Target, an agglutinin C-terminal domain-containing protein from a viral metagenome (possibly a single domain of it): MMQTLITKVNRTIEIANSRQILAPPTFSMPKMKSLALYGLLHSSINPGIPVYLSDKDYDICPKSKMIAVLALDLTNKFTYAEDEYDCDDFAYRLMGQLSVPGWADIAFGVAWSPTHAFNVYCDGSILYYIEPQTDILLPFEKKESQYYPLRFLTM

Starting design, a 75-residue minibinder: NEIKKAIELIIKILESGREEPTKEELKEFSKYKIGKNKKVIGFFIGYLYMYDPRLAKIAFKLLKSQGSSFIFYSF

Predicted structure:
Amino acid sequence: MMQTLITKVNRTIEIANSRQILAPPTFSMPKMKSLALYGLLHSSINPGIPVYLSDKDYDICPKSKMIAVLALDLTNKFTYAEDEYDCDDFAYRLMGQLSVPGWADIAFGVAWSPTHAFNVYCDGSILYYIEPQTDILLPFEKKESQYYPLRFLTM
Amino acid sequence: NEIKKAIELIIKILESGREEPTKEELKEFSKYKIGKNKKVIGFFIGYLYMYDPRLAKIAFKLLKSQGSSFIFYSF
Repeated sequence: MMQTLITKVNRTIEIANSRQILAPPTFSMPKMKSLALYGLLHSSINPGIPVYLSDKDYDICPKSKMIAVLALDLTNKFTYAEDEYDCDDFAYRLMGQLSVPGWADIAFGVAWSPTHAFNVYCDGSILYYIEPQTDILLPFEKKESQYYPLRFLTM
Repeated sequence: NEIKKAIELIIKILESGREEPTKEELKEFSKYKIGKNKKVIGFFIGYLYMYDPRLAKIAFKLLKSQGSSFIFYSF
């Protein structure tokens, strides 16, 4: 029923709109044009899926700094449960936590495979996946798994 | 409740069998705030896509008419 769809999407958007105060970065970031990011993503993922880039310019957060900010993340403290928090809730919550001044323009987003929703991040050279339930960050691979092939990617 | 009304409009357009929103539908959609954060708009489109790609295409047309910038390389 379309009412069930409306209710779930509304809840997910409300989760994505929630914010926590995260201190601005104490370091500067180089910028990357969305066209260049698109080229990197195109070479890093399976073809034929939508890629939504929300901005013309992205801040490039170094991998070590990305790991450090993920260590402060409280999203992985929630317990997975179908009636409380599922995989797309974790991915959207983590994205919402980073949607604050200083962090909001980094090359960070959400991707879906057929079986999983998770986060993605680009350091300017390599695409990584981030498991929002554990904050594990590893290079994205074009190899069948719960993270591949992709169905949708947004940054 | 604006997100609910926005989704209901998108579904209504899909059910009408049209590919393009009318001027009246564009006006109605402009009343609804999905979010001020540009990444929230991407979440909205992606979530609709995962449920039915046709919903995402309609949402894209509605949002694009309102000055939203985004890139798709496959549709």

The site is largely hydrophobic. The target offers a helical face bearing L5, I6, V9 and I13, an aromatic-rich area around Y52, Y92, W112 and F152, and a polar edge with D55 and D105. The binder's third helix lies across these, its first helix meets the helical face, and a short strand runs beside the target's Y52. All structures and binding outcomes here are computed, not measured. Substitutions are always in the binder, and each variant is made from and compared with the reference, the best design up to that point.

The likely effect of Y73F is that binding gets stronger. This strand residue rests against the target's Y38 before and after losing its hydroxyl, and the variant also shows a backbone hydrogen bond to the target's V51. A plain ring may suit this spot, although the contacts do not establish why. Y73F enters the reference.

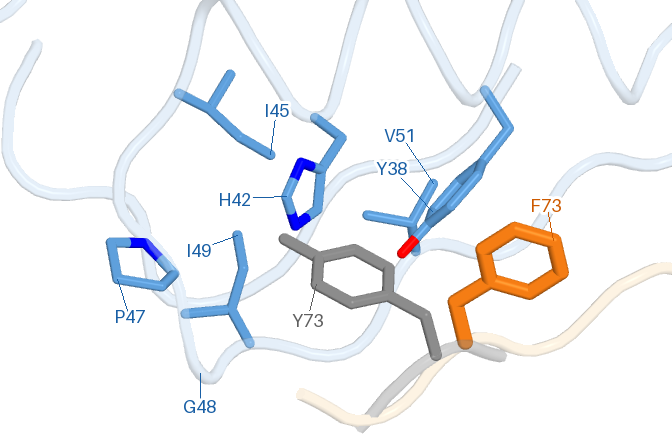
Y73F near the target's Y38, I49 and V51, with the old side chain gray, the new one orange and target residues blue. Each close-up shows one of several predicted models, with close polar atoms joined by dashes; the discussion ignores those that don't recur across predictions.

The way I see the prediction, G42V is a large loss for binding. Glycine, in the third helix, only grazes the target's Y52, F152 and T154. Valine presses against S54 and T154, while the binder's K38, K39 and I45 each give up a contact. The helix probably sits too close to the target here to fit a side chain. Glycine stays.

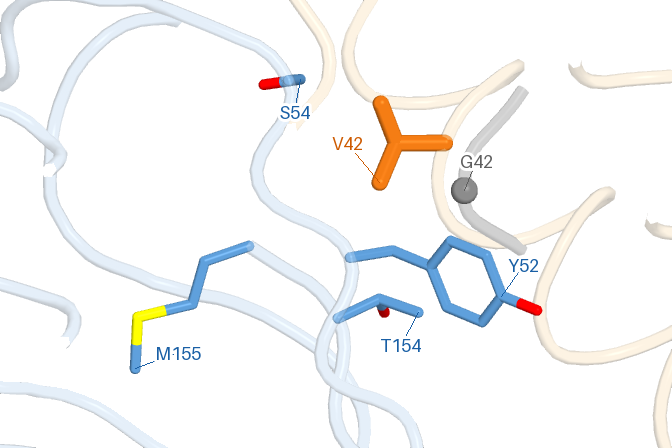
G42V with the target's Y52, S54, T154 and M155.

The model says K39H weakens the interface. Lysine reaches from the third helix past the target's M95 and M155 to hydrogen-bond with the backbone of A104, I106 and F108. Histidine keeps M95 and bonds to S99 but loses the rest, presumably because a short ring cannot replace a long chain tipped with an amine. Lysine stays.

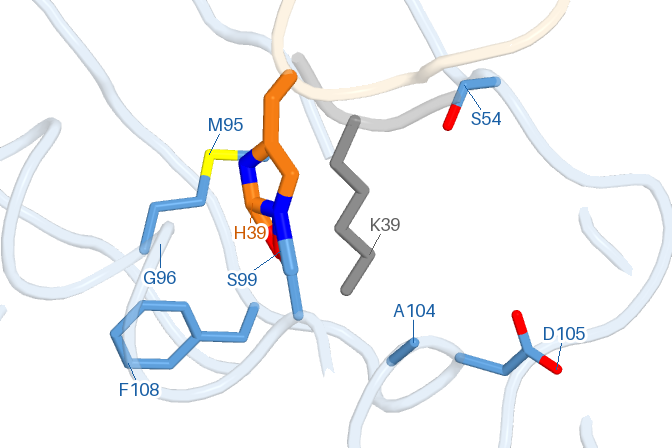
K39H with the target's M95, S99, A104 and F108.

With Y47F, binding is expected to get stronger. Tyrosine, also in the third helix, touches the target's K8, V9, D88 and Y92, and phenylalanine trades D88 for T12. Without the hydroxyl, the ring may settle better against the helical face. The binder's backbone also gains hydrogen bonds to the target's N17. Y47F is carried forward.

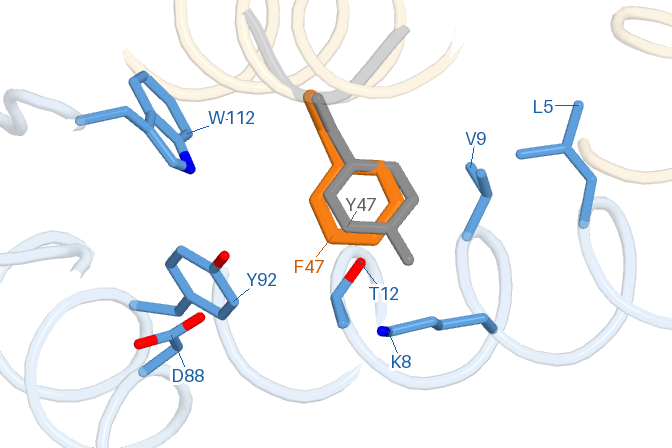
Y47F with the target's K8, V9, T12, D88 and Y92.

I read G46A as a predicted gain for binding. Glycine hardly reaches the target's W112 and F152, whereas alanine's methyl group nestles against both. It plausibly fills a small hydrophobic gap, and alanine also favors a helix more than glycine does. The bonds to N17 disappear, but the binder's N37 and K38 gain hydrogen bonds to the target's S99 and Y52. G46A joins the reference.

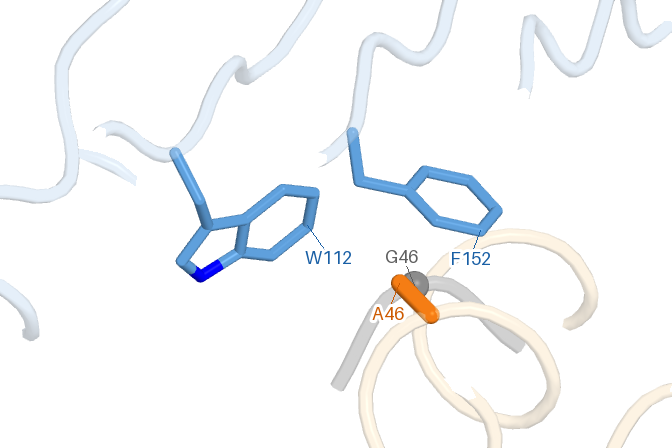
G46A with the target's W112 and F152.

According to the model, M50F leaves the interface about as strong as before. Methionine, further along the third helix, lies against the target's W112 and R151. Phenylalanine keeps both and adds F152, but a backbone hydrogen bond to R151 goes, as do some contacts elsewhere. Gains and losses may simply cancel, and the reference is unchanged.

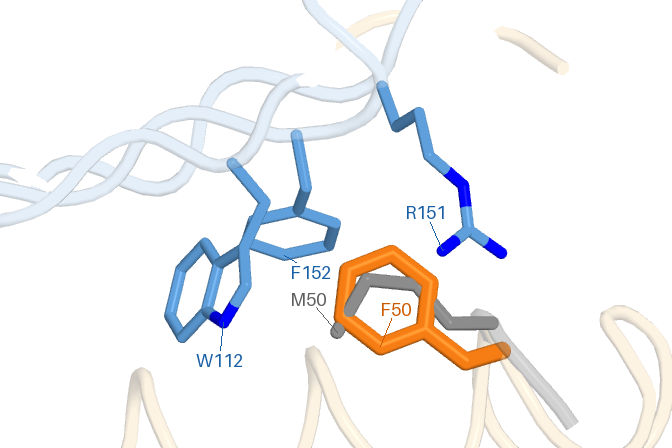
M50F with the target's W112, R151 and F152.

The likely effect of I71S is that binding gets neither stronger nor weaker. Either residue pairs with the target's L53 through a backbone hydrogen bond. This strand position seems to contribute through its main chain, which would explain why a small polar side chain can replace a greasy one. Isoleucine is retained.

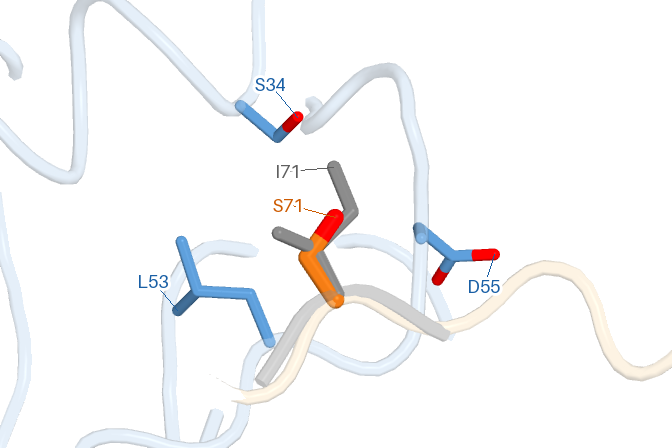
I71S with the target's S34, L53 and D55.

As I read the prediction, F72P is a loss for binding. Phenylalanine spreads from the strand over the target's P50, V51, Y52 and F152, while proline merely brushes Y38 and V51. The loss of that broad aromatic surface is a likely cause, and proline also fits poorly in a strand. Phenylalanine stays.

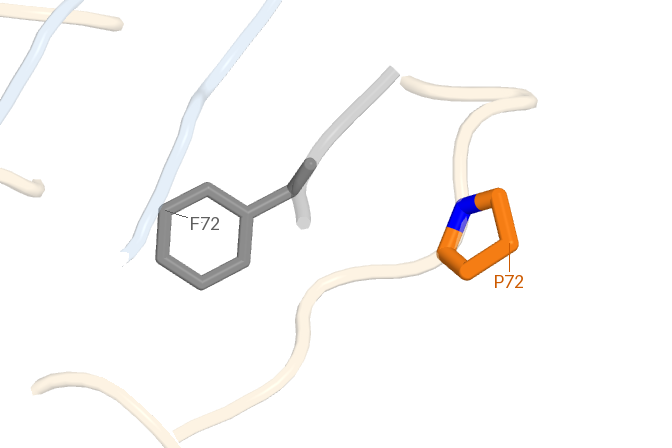
F72P, with the old binder laid onto the new pose and no target residue close enough to draw.

The model has K38E weakening the interface. Lysine, early in the third helix, forms salt bridges with the target's D55 and D105. Glutamate keeps only a contact with S54, and the backbone bond to Y52 goes too. An acidic patch probably needs a positive partner, so K38 remains.

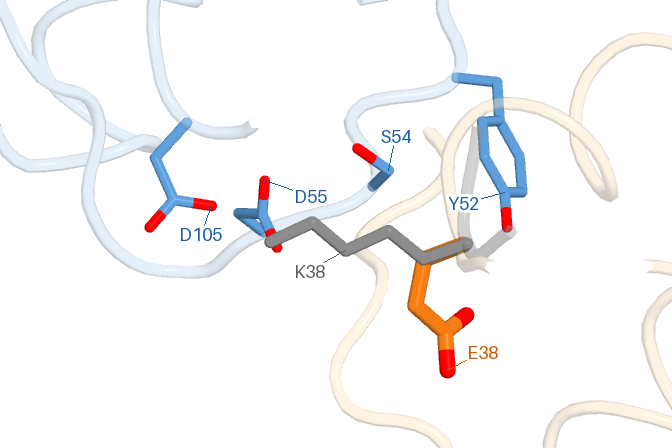
K38E with the target's Y52, S54, D55 and D105.

With A46Q, binding is expected to get much weaker. Glutamine still touches the target's W112 and F152, but the binder's I41 loses the target's Y52, and its M50 loses W112. I infer that a long polar side chain sits badly between these aromatic rings, even though it contacts them. Alanine stays.

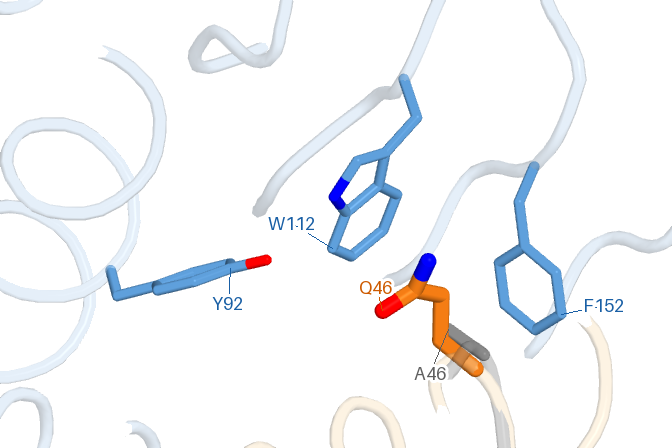
A46Q with the target's Y92, W112 and F152.

I take I7G, K38M and L55Q together as a large predicted loss for binding. The model can no longer place the binder with confidence, so there are no new contacts to interpret. In the reference, I7 in the first helix covers the target's I6 and V9, K38 supplies the salt bridges, and L55 in the fourth helix skims L5. The blame cannot be divided among them, and none is kept.

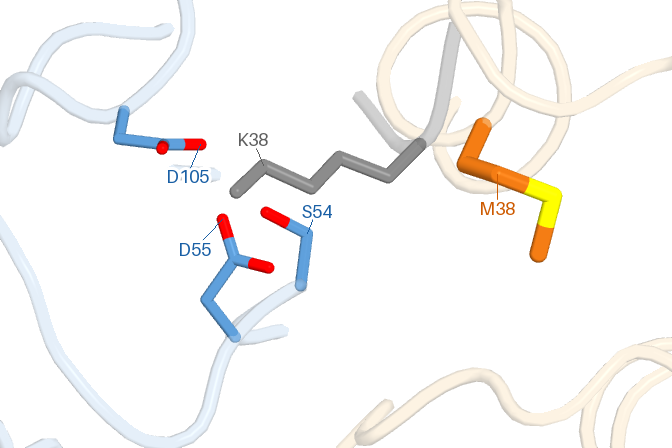
K38M with the target's S54, D55 and D105.

The model says A46I, Y51E and F70N together leave binding about the same. Isoleucine keeps the target's W112 and F152 and adds T154. Glutamate, in the third helix, touches M1 and L5 as tyrosine did. Asparagine, in the loop before the strand, gives up phenylalanine's hold on Y52. Position 46 can apparently accept a larger nonpolar group in this setting, though opposing effects may be hidden. The reference stands.

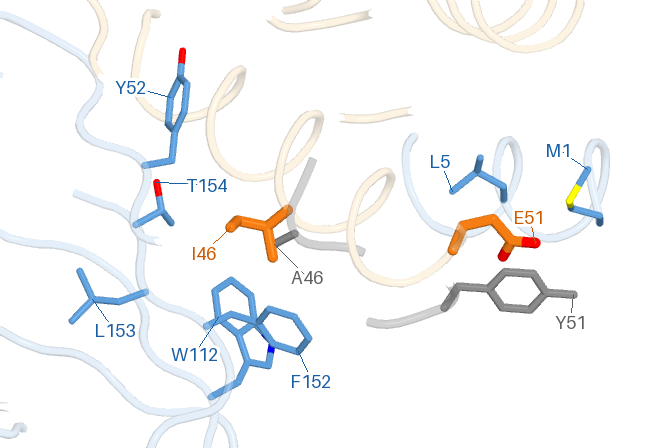
A46I and Y51E with the target's M1, L5, W112, F152 and T154.

The likely effect of I11L, G35E and S74H together is that binding gets stronger. In the first helix, leucine meets the target's M2 where isoleucine met M1. Glutamate gives a loop position with no steady contact a hydrogen bond to N17. Histidine, just past the strand, lies against I49 and P50, which serine scarcely reached. Any of these could contribute, and all three enter the reference.

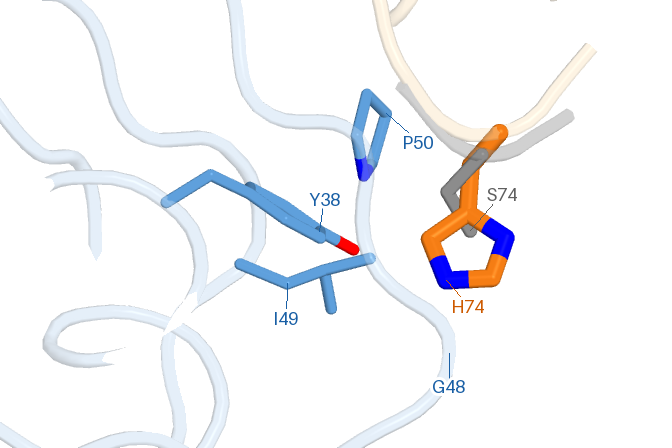
S74H with the target's Y38, G48, I49 and P50.

The way I see it, M50F on this new reference is a predicted non-event for binding. The ring again adds the target's F152 to W112 and R151, while the binder's F72 and F73 lose the target's Y52 and L53, respectively. Either hydrophobic side chain seems adequate, and methionine stays.

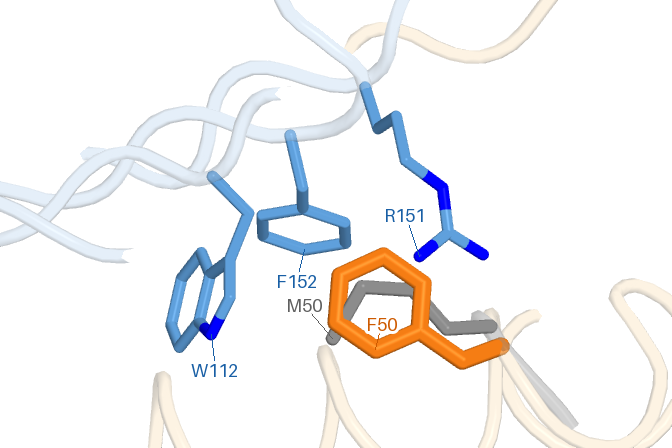
M50F beside the target's W112, R151 and F152.

The model says I71S, also repeated on this reference, leaves the interface intact. The backbone bond to the target's L53 persists, and the binder's F75 gains one to G48 with no clear benefit. The side chain at 71 again seems to matter little, and the reference is unchanged.

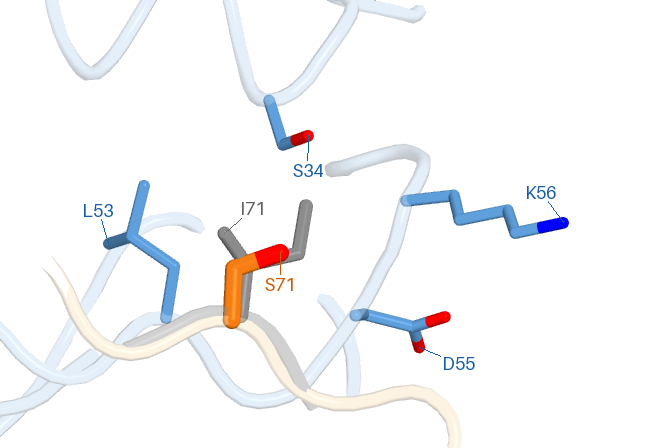
I71S beside the target's S34, L53, D55 and K56.

With L11F, A46D and F73Y combined, binding is expected to get much weaker. F11 adds the target's L5 to M2, and Y73 keeps the contacts F73 made, including the V51 bond. D46 hydrogen-bonds to Y92 and T154 but loses W112. Burying a charge among aromatic rings is a plausible cost, echoing A46Q, but this variant does not isolate it. None is carried forward.

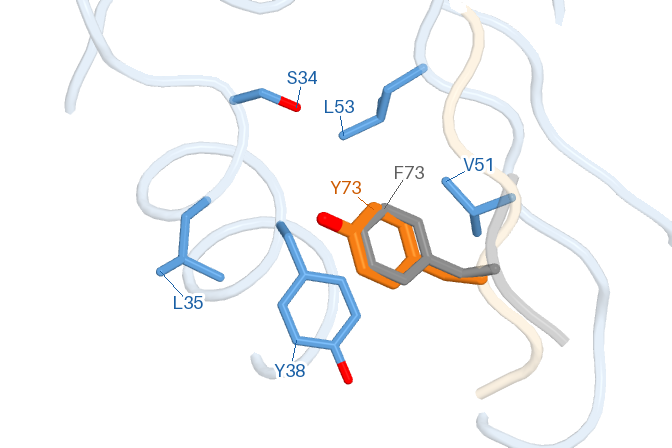
F73Y with the target's L35, Y38, V51 and L53.

I read G42A as a large predicted loss for binding. Alanine meets the target's S54, which glycine did not, while the binder's K38 and K39 lose hydrogen bonds to the backbone-anchoring sites at the target's Y52 and A104. Taken with G42V, this suggests that even a methyl group disturbs the seating of the helix. Glycine stays.

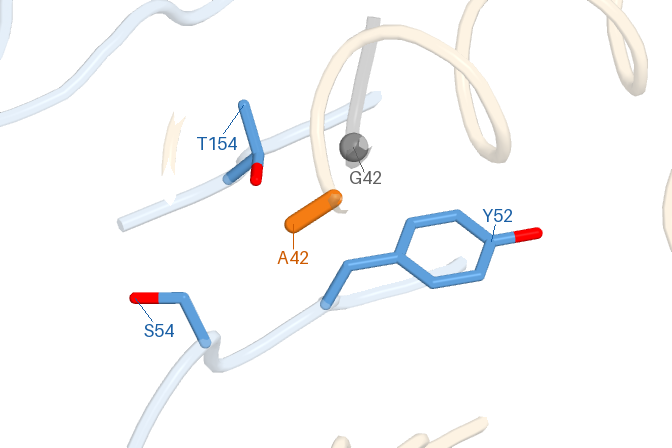
G42A with the target's Y52, S54 and T154.

The model says K38V weakens the interface. Valine keeps the backbone bond to the target's Y52 and touches S54, but cannot form lysine's salt bridge with D55. Since a neutral residue falls short as glutamate did, the positive charge itself probably matters. Lysine is retained.

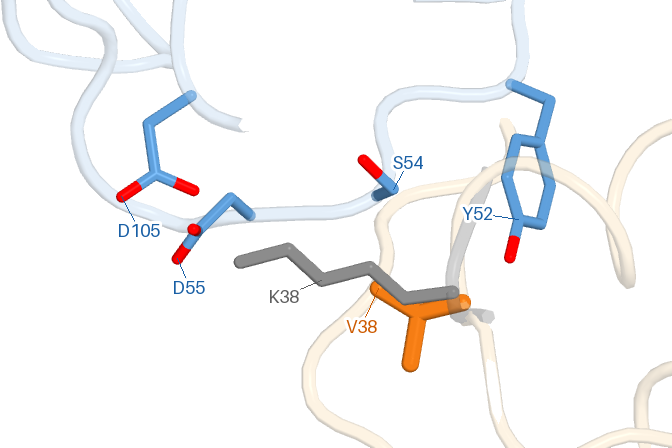
K38V with the target's Y52, S54, D55 and D105.

The best design overall carries I11L, G35E, G46A, Y47F, Y73F and S74H. It is predicted to bind far better than the start, and its interface is modelled with confidence.

Final design: NEIKKAIELILKILESGREEPTKEELKEFSKYKIEKNKKVIGFFIAFLYMYDPRLAKIAFKLLKSQGSSFIFFHF

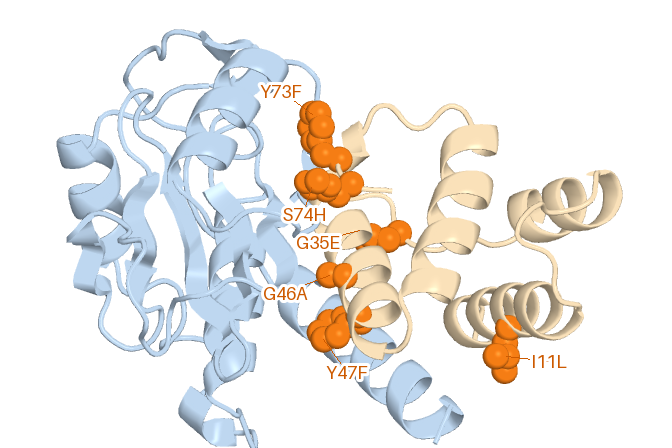
The whole final complex, with the target pale blue, the binder pale orange and side chains that differ from the start as orange spheres.

For this target, the predictions favor a closely seated, mostly hydrophobic third helix. They call for glycine at binder position 42, alanine at 46 against the target's W112 and F152, and phenylalanine at 47 against its helical face. The binder's F43 and first-helix I3 and I7 supply further hydrophobic contact, though none was tested alone. Lysine is favored at 38, for the acidic patch around the target's D55, and at 39, to reach the target's backbone at A104, I106 and F108.

Along the binder's strand, the predictions favor backbone pairing with the target's V51 and L53, and phenylalanine at 72 and 73. Positions 50 and 71 allow some freedom, while L11, E35 and H74 are supported only as a set. The changes they weigh against are adding a side chain at 42, putting a long polar or perhaps charged one at 46, replacing either lysine, and placing proline at 72.